# Antibody variants against a flavodoxin-like protein

The target is a flavodoxin-like domain-containing protein from Caproicibacterium.

Target sequence: MNIKILYMSKKNTKKVAEAMAQTLGVPAQRIEDADLLQKTKLLFLGFGIYGGNPPQKLNDFLAKLKPENIQNIVLFTTSARGKDQTAPVREKLQAQGLNVAEKTFSGKGRFLFMNSKEPGRETLEAAQRFASETVKQEQKRP

Starting antibody Fv (heavy chain H: and light chain L:, each numbered sequentially): VH: EVQLVESGGGLVQPGGSLRLSCAASGFTISDYVMHWVRQAPGKGLEWVGALFLNGEIVYNSNLKSRFTISRDTSKNTVYLQMNSLRAEDTAVYYCARRTALLPDKYSDYWGQGTLVTVSS VL: DIQMTQSPSSLSASVGDRVTITCRASESVYYLLSWYQQKPGKAPKLLIYNADKLQSGVPSRFSGSGSGTDFTLTISSLQPEDFATYYCKQDFSSPGTFGQGTKVEIK

A model of the two together, with the target as the first chain:
Amino acid sequence: MNIKILYMSKKNTKKVAEAMAQTLGVPAQRIEDADLLQKTKLLFLGFGIYGGNPPQKLNDFLAKLKPENIQNIVLFTTSARGKDQTAPVREKLQAQGLNVAEKTFSGKGRFLFMNSKEPGRETLEAAQRFASETVKQEQKRP
Amino acid sequence: EVQLVESGGGLVQPGGSLRLSCAASGFTISDYVMHWVRQAPGKGLEWVGALFLNGEIVYNSNLKSRFTISRDTSKNTVYLQMNSLRAEDTAVYYCARRTALLPDKYSDYWGQGTLVTVSS
Amino acid sequence: DIQMTQSPSSLSASVGDRVTITCRASESVYYLLSWYQQKPGKAPKLLIYNADKLQSGVPSRFSGSGSGTDFTLTISSLQPEDFATYYCKQDFSSPGTFGQGTKVEIK
Repeated sequence: MNIKILYMSKKNTKKVAEAMAQTLGVPAQRIEDADLLQKTKLLFLGFGIYGGNPPQKLNDFLAKLKPENIQNIVLFTTSARGKDQTAPVREKLQAQGLNVAEKTFSGKGRFLFMNSKEPGRETLEAAQRFASETVKQEQKRP
Repeated sequence: EVQLVESGGGLVQPGGSLRLSCAASGFTISDYVMHWVRQAPGKGLEWVGALFLNGEIVYNSNLKSRFTISRDTSKNTVYLQMNSLRAEDTAVYYCARRTALLPDKYSDYWGQGTLVTVSS
Repeated sequence: DIQMTQSPSSLSASVGDRVTITCRASESVYYLLSWYQQKPGKAPKLLIYNADKLQSGVPSRFSGSGSGTDFTLTISSLQPEDFATYYCKQDFSSPGTFGQGTKVEIK
């Protein structure tokens, strides 16, 4: 199975991506370093969004993703409260004809005066379990 | 039964090249992370690089310009191409596999190593 | 690259002693740290992964602890077969990196 893990970093999302990478046996890469021509069965795409619309850098990257090269996308994020903030990105990807998995990973991260020790071990282990389970489910798809 | 057998080591002059092979049996190399690790005589372990499940390769930054990792899935073999060899490249070179896709089961398996001696 | 520094570089101990070895990372590797044992002429053997999880088949006298930048390998009662060199390795960031090793010798 050809798996990629990409992130547009803040520090918190990079940590989650690297923990997933250790478990999945693929490297975590920044979106600017990705080879988008490589056929990918499952793309884990991570980012942090606060206050609404995705940044232009993320939007420019999303526009490069093509359904002929990527079979399924799984989103992951970090936020101060651990809330899922993926909807604008999901909508943009779906409008481009990409398949985006319904389940996402949303973890707590350090943000100013909140969660000074996040993402901690419990959050990173949960991300690793989520990533492994996601791959296992993708292997079962007809 | 799982086996990793490194070969291709030997004596080479400075500036020369060698290609090491790591022949695997009992498992499929594309299902695991494959590493090269070296150990100079009397010294510690040094990571050379890894070939990941998705075909991506990450190298020790000090070796990247001279060393290339590749695989041939039809032969179930990983290679280490070493160019512009120097005396400090003298080491036993190990091939190892590491589990992937399993968050609660992390294990590896190492070959016996092959000795590379870079000397005049 | 994340640098891993082990202490001590070597130690002498007797059978039955409690031995501790430390490993410090130049930046946080969280819990993604492994410990290896190597005997002369042999390939390294994994003892501990994810800082504190014992690999299958490894005796329970081995244990690991720590998180972030500071990690410890403990051998609760040293046995004759435990005289070896021990390495930590961070598994968090590529490229993976080893500590310089700690040689445990018979007193």

All structures and binding outcomes here are predictions from a model, not measurements.

## Light-chain CDR2 and the heavy-chain loops

The first variant, L:D52S, comes out about level with its parent, the starting design. In CDR-L2, L:Asp52 forms a salt bridge with target Arg121, while serine keeps no lasting contact. The backbone of L:Asn50 also loses its hydrogen bond to Arg121. However, L:Lys53 no longer sits near that like charge, and L:Tyr30 gains a hydrogen bond to the backbone of target Pro119, so gains may offset losses. The parent stays.

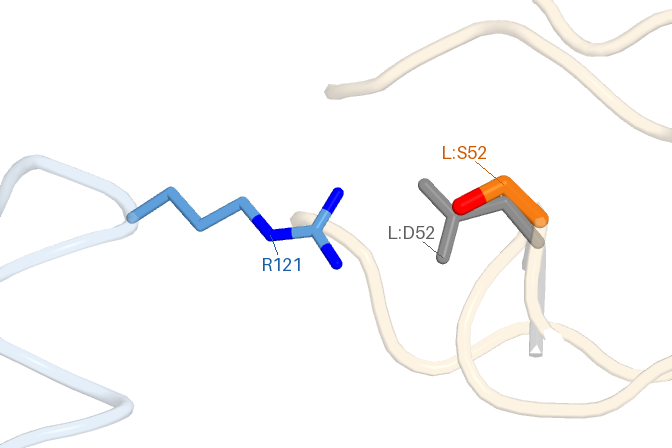
L:D52S beside target Arg121, with the old side chain in gray, the new one in orange and the target in blue. Only one of the repeated predictions is pictured each time, with dashes for its possible hydrogen bonds; some don't hold up in repeat predictions, and the text doesn't count them.

H:R98E, a charge reversal in CDR-H3, is disfavored by the calculation. H:Arg98 hydrogen bonds to the backbone of target Gln22, whereas glutamate, shorter and unable to donate to a carbonyl, finds no regular partner. H:Pro103 also loses its packing on target Arg129 and Ser132, and L:Tyr31 on Leu124. The arginine may help seat the whole loop, and it is kept.

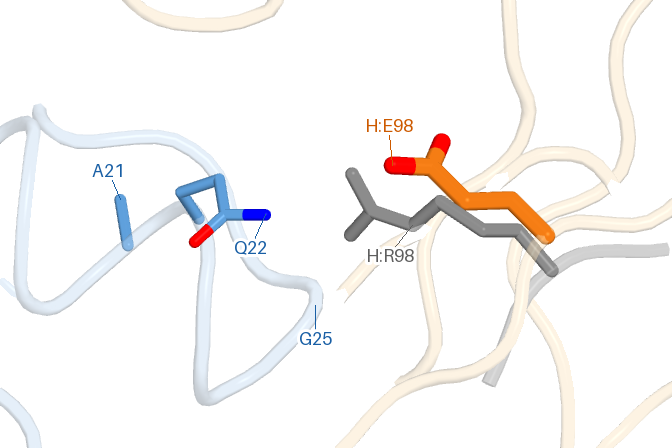
H:R98E with target Ala21, Gln22 and Gly25.

The calculation disfavors H:V33L in CDR-H1. H:Val33 rests against target Gly25, but the longer leucine only grazes it, and new packing of L:Tyr30 on target Glu118 does not make up the difference. Glycine exposes bare backbone, which the compact valine probably fits better. Valine remains.

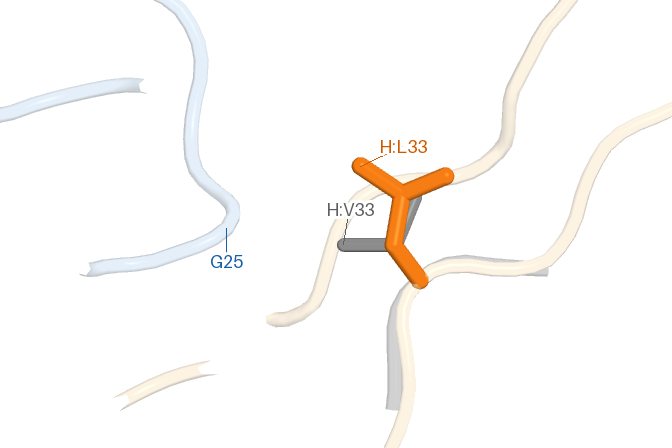
H:V33L next to target Gly25.

H:L102T is favored by the calculation and becomes the parent. Both leucine and threonine at this CDR-H3 position only brush target Thr23 and Ser132, so the contacts do not explain the gain. A small polar residue may simply suit a spot where leucine has little to pack against.

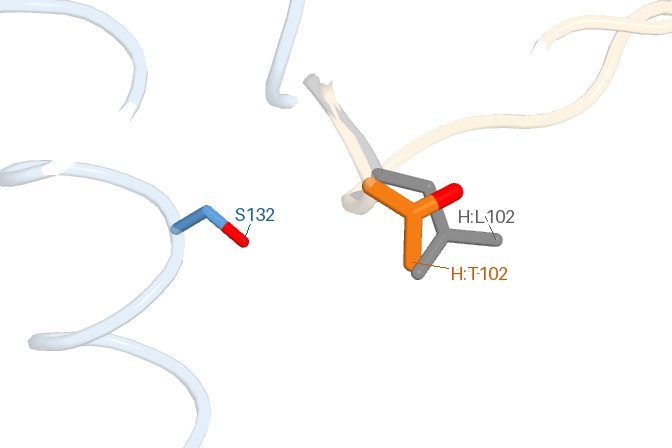
H:L102T near target Ser132.

## CDR-H2 and the light-chain loops

With H:N54H, the variant is strongly disfavored. In CDR-H2, H:Asn54 hydrogen bonds to the backbone of Ile3, in a target strand, and packs on Val26. Histidine keeps both interactions and adds packing on target Asn2 and Ile3, while H:Pro103 loses contact with Thr23. These contacts hardly account for so large a drop, though the ring may fit less comfortably than the small amide. The change is discarded.

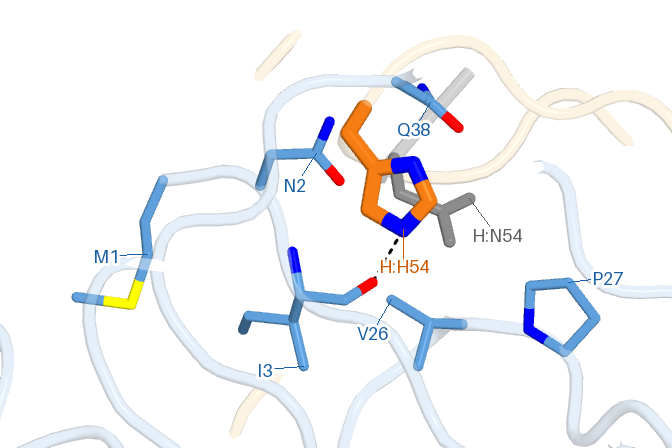
H:N54H among target Asn2, Ile3, Val26 and their neighbors.

L:S93Y, in CDR-L3, is neither favored nor disfavored. L:Ser93 has only a glancing contact with target Glu18, and tyrosine merely skims Lys14 and Glu18. The ring apparently finds no surface to settle on, and the parent is unchanged.

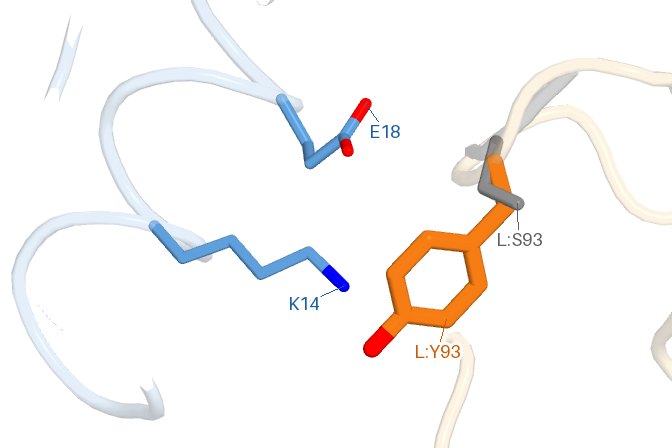
L:S93Y with target Lys14 and Glu18.

The calculation strongly disfavors H:N54L. The parent's asparagine bonds to the target Ile3 backbone and lies against Val26, but the leucine variant cannot be placed reliably, so its contacts are unknown. Leucine is close to asparagine in size and has no hydrogen-bonding side chain. Taken with histidine, this suggests that the site needs both polarity and a compact shape. Asparagine stays.

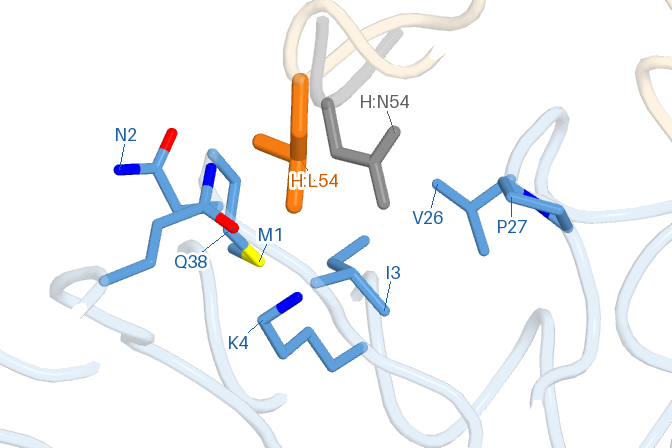
H:N54L with target Ile3, Lys4, Val26 and surrounding residues.

L:Y30F leaves the prediction essentially unchanged. In the parent's CDR-L1, L:Tyr30 hydrogen bonds to target Lys15 and packs on Lys15 and Leu124. Phenylalanine keeps the packing and gives up the bond, which implies that the hydroxyl contributes little. The change is not adopted.

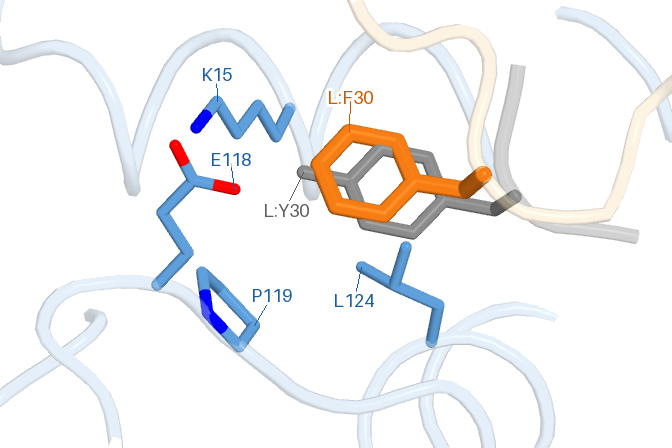
L:Y30F with target Lys15, Glu118, Pro119 and Leu124.

## The first CDR of each chain

The calculation is indifferent to H:S30T. Neither serine nor threonine at this CDR-H1 position holds a contact with the target, so the extra methyl group has nothing there to act on. The parent stands.

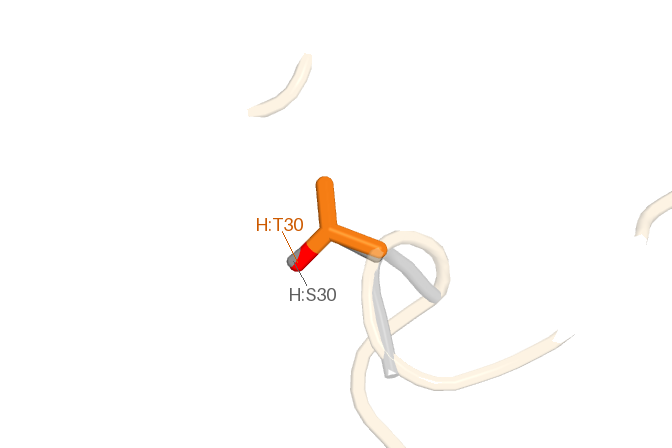
H:S30T, with no target residue close enough to be drawn.

L:Y30V is favored by the calculation. Valine gives up the tyrosine's hydrogen bond and packing with target Lys15, keeps Leu124, and now packs on Gly120 and Arg121. Elsewhere, H:Pro103 loses its packing on target Thr23. Since phenylalanine made no difference, the gain probably comes from a small branched side chain tucking in where the target loop enters a helix. This variant, which also carries H:L102T, is the new parent.

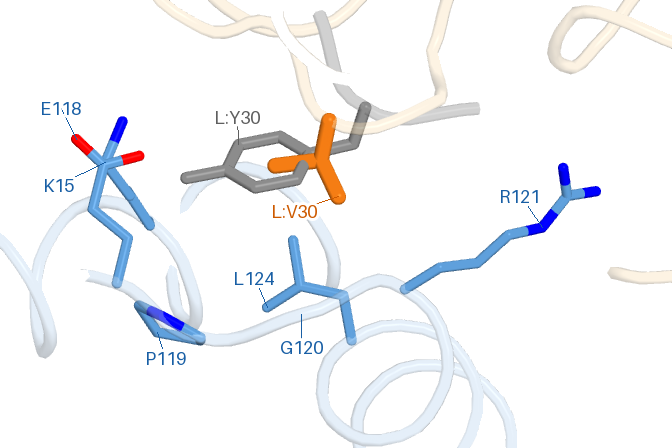
L:Y30V with target Lys15, Gly120, Arg121 and Leu124.

Nearby in CDR-L1, L:L32T is disfavored. L:Leu32 lightly touches target Ala19, Gln22 and Gln128, and threonine retains only a faint contact with Gln22. The hydrogen bond from H:Arg98 to the Gln22 backbone disappears, as does the packing of L:Tyr31 on target Glu125. Leucine's nonpolar bulk may support these neighboring contacts, and it is retained.

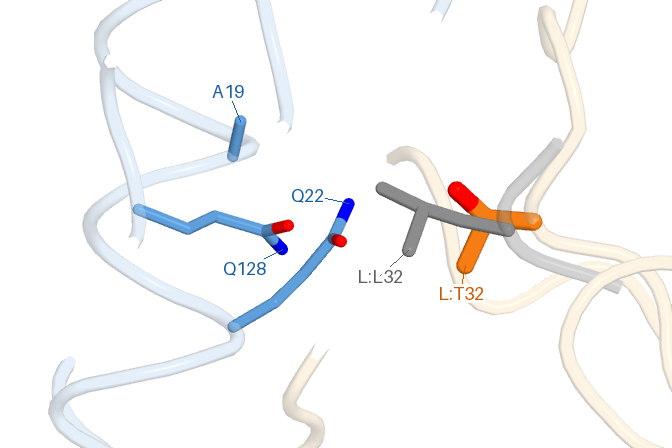
L:L32T facing target Ala19, Gln22 and Gln128.

## Around the target's Gly25–Pro27 loop

H:L53R is rated about the same as the parent. In CDR-H2, H:Leu53 packs on target Gly25 and shares a backbone-to-backbone hydrogen bond with it. Arginine preserves both and adds a bond to the backbone of target Leu24. H:Arg98 also gains a bond to target Gln22, and H:Ala100 packs on Thr23. The cost of ordering and desolvating a long charged side chain may cancel these additions. The change is not carried forward.

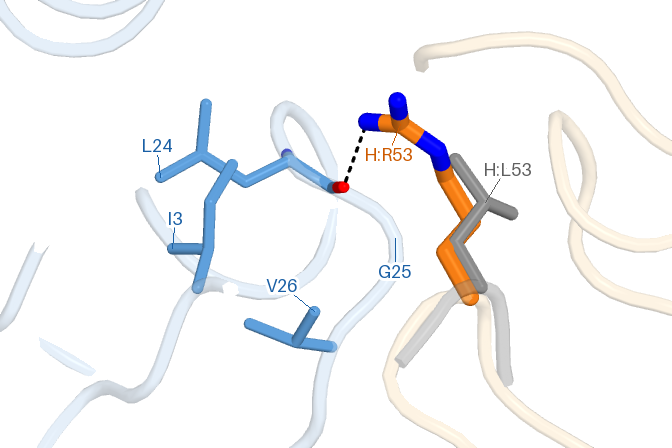
H:L53R with target Ile3, Leu24, Gly25 and Val26.

H:F52S, one position earlier, is disfavored by the calculation. The ring of H:Phe52 lies across target Gly25, Val26 and Pro27, which serine scarcely reaches. H:Pro103 regains its packing on target Thr23, but losing the broad aromatic surface seems to matter more. Phenylalanine is kept.

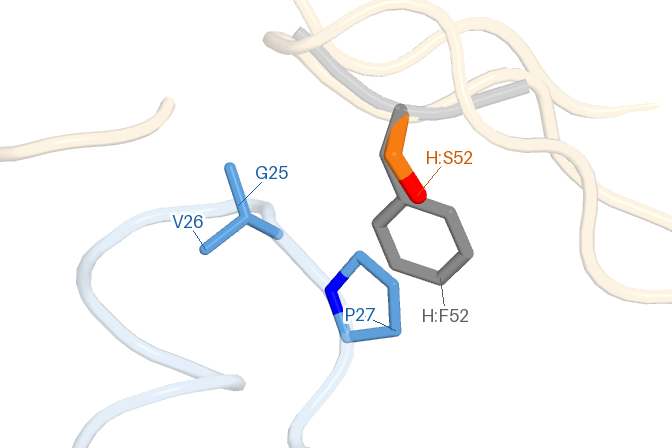
H:F52S over target Gly25, Val26 and Pro27.

For L:S94L, in CDR-L3, the calculation shows no real preference. L:Ser94 grazes target Glu18, while leucine grazes Pro27 instead. New hydrogen bonds from L:Tyr31 to the target Glu125 backbone and from L:Ser93 to Glu18 bring no net predicted benefit. The parent remains.

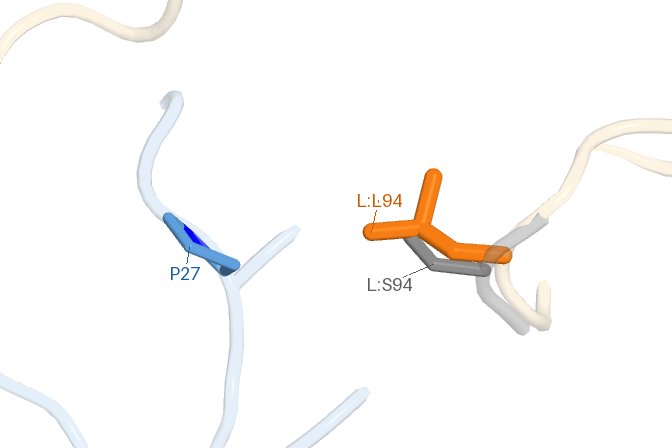
L:S94L near target Pro27.

The calculation favors H:L53I. Isoleucine keeps the backbone hydrogen bond to target Gly25 but packs on Val26, where leucine packed on Gly25. H:Leu101 gains a backbone-to-backbone bond with target Leu24, H:Pro103 packs on Thr23, and L:Tyr31 bonds to the Glu125 backbone. Leucine and arginine both rest on the glycine, so the advantage may lie in isoleucine's branch near the backbone meeting a nonpolar side chain. This variant becomes the parent.

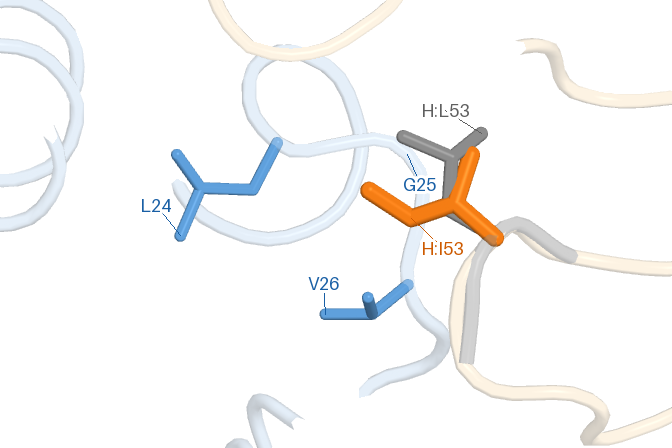
H:L53I with target Leu24, Gly25 and Val26.

L:S94I draws about even with that parent. Isoleucine trades the serine's slight contact with target Glu18 for packing on Pro27. H:Val58 also comes to pack on Pro27, and L:Phe92 on target Leu124. Against this, H:Leu101 loses its backbone bond to target Leu24, and L:Leu32 its packing on Gln22. As with leucine here, the contacts seem to shift without improving the overall fit, and serine stays.

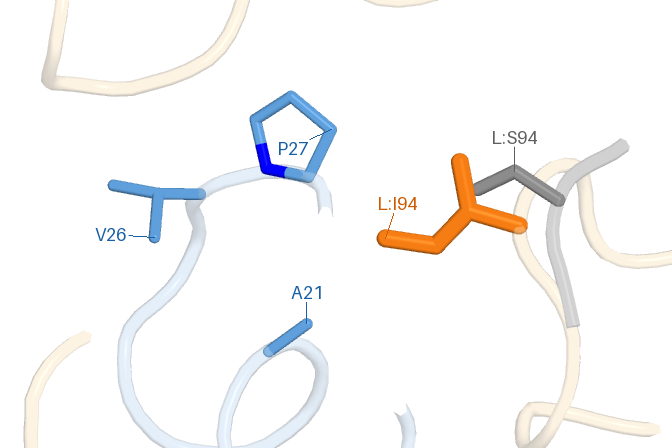
L:S94I with target Ala21, Val26 and Pro27.

H:F52L is heavily disfavored by the calculation. Like phenylalanine, leucine packs on target Gly25, Val26 and Pro27. The losses appear elsewhere: the backbone bond between H:Leu101 and target Leu24, the bond from L:Tyr31 to the Glu125 backbone, and the packing of L:Leu32 on Ala19. With serine also disfavored, the flat ring appears to matter, perhaps by setting how the antibody sits against this loop. The change is dropped.

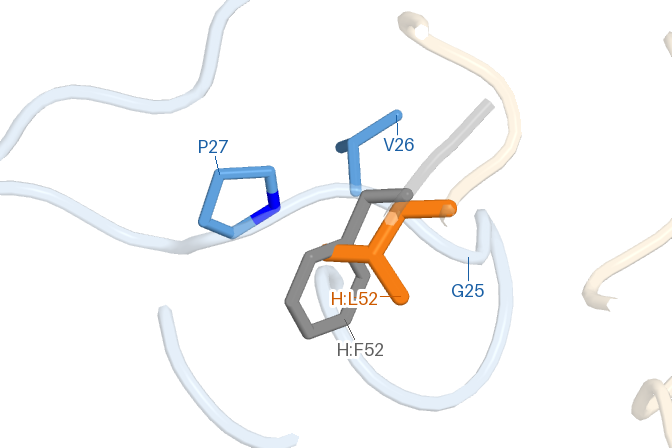
H:F52L against target Gly25, Val26 and Pro27.

## The resulting design

The best design carries H:L102T, L:Y30V and H:L53I. The calculation favors it by a wide margin over the start and models its interface with confidence.

Final sequence: VH: EVQLVESGGGLVQPGGSLRLSCAASGFTISDYVMHWVRQAPGKGLEWVGALFINGEIVYNSNLKSRFTISRDTSKNTVYLQMNSLRAEDTAVYYCARRTALTPDKYSDYWGQGTLVTVSS VL: DIQMTQSPSSLSASVGDRVTITCRASESVVYLLSWYQQKPGKAPKLLIYNADKLQSGVPSRFSGSGSGTDFTLTISSLQPEDFATYYCKQDFSSPGTFGQGTKVEIK

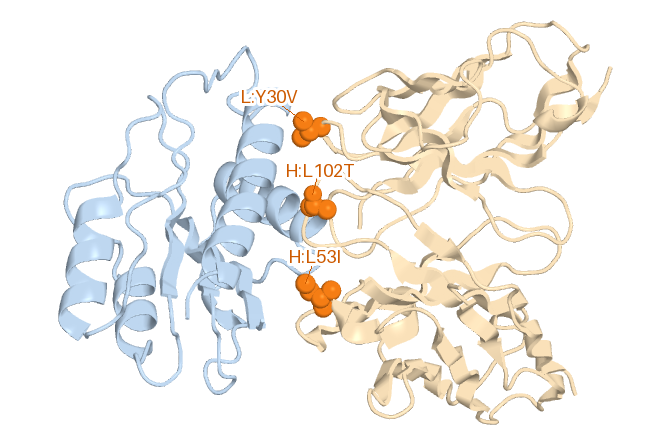
The whole final complex, with the target in pale blue, the binder in pale orange and the side chains that differ from the start as orange spheres.

## What the predictions favor against this target

The most sensitive region is where CDR-H2 meets the target's Gly25–Pro27 loop and the adjacent strand. The predictions favor an aromatic ring at H:52, isoleucine at H:53 against Val26, and asparagine at H:54 bonding to the Ile3 backbone. Compact H:Val33 covers target Gly25, and H:Glu56, which was not varied, pairs with Lys4.

On the target helix ending at Leu24, the predictions favor arginine at H:98 for the Gln22 backbone and leucine at L:32 against Ala19 and Gln22. H:Leu101, H:Pro103 and L:Phe92 also contact this helix but were not varied. Threonine is preferred to leucine at H:102, for reasons the contacts leave open.

On the helix bearing target Arg121 and Leu124, valine is favored over an aromatic ring at L:30, beside the unvaried L:Tyr31, which packs and hydrogen bonds there. The salt bridge from L:Asp52 to Arg121 appears dispensable, and the changes tried at H:30, L:93 and L:94 make little difference.

The changes to avoid most are histidine or leucine at H:54 and leucine at H:52, followed by serine at H:52, glutamate at H:98, leucine at H:33 and threonine at L:32. Extra contacts alone do not reliably improve predicted binding, and the favored changes all bring in a compact side chain that branches close to the backbone.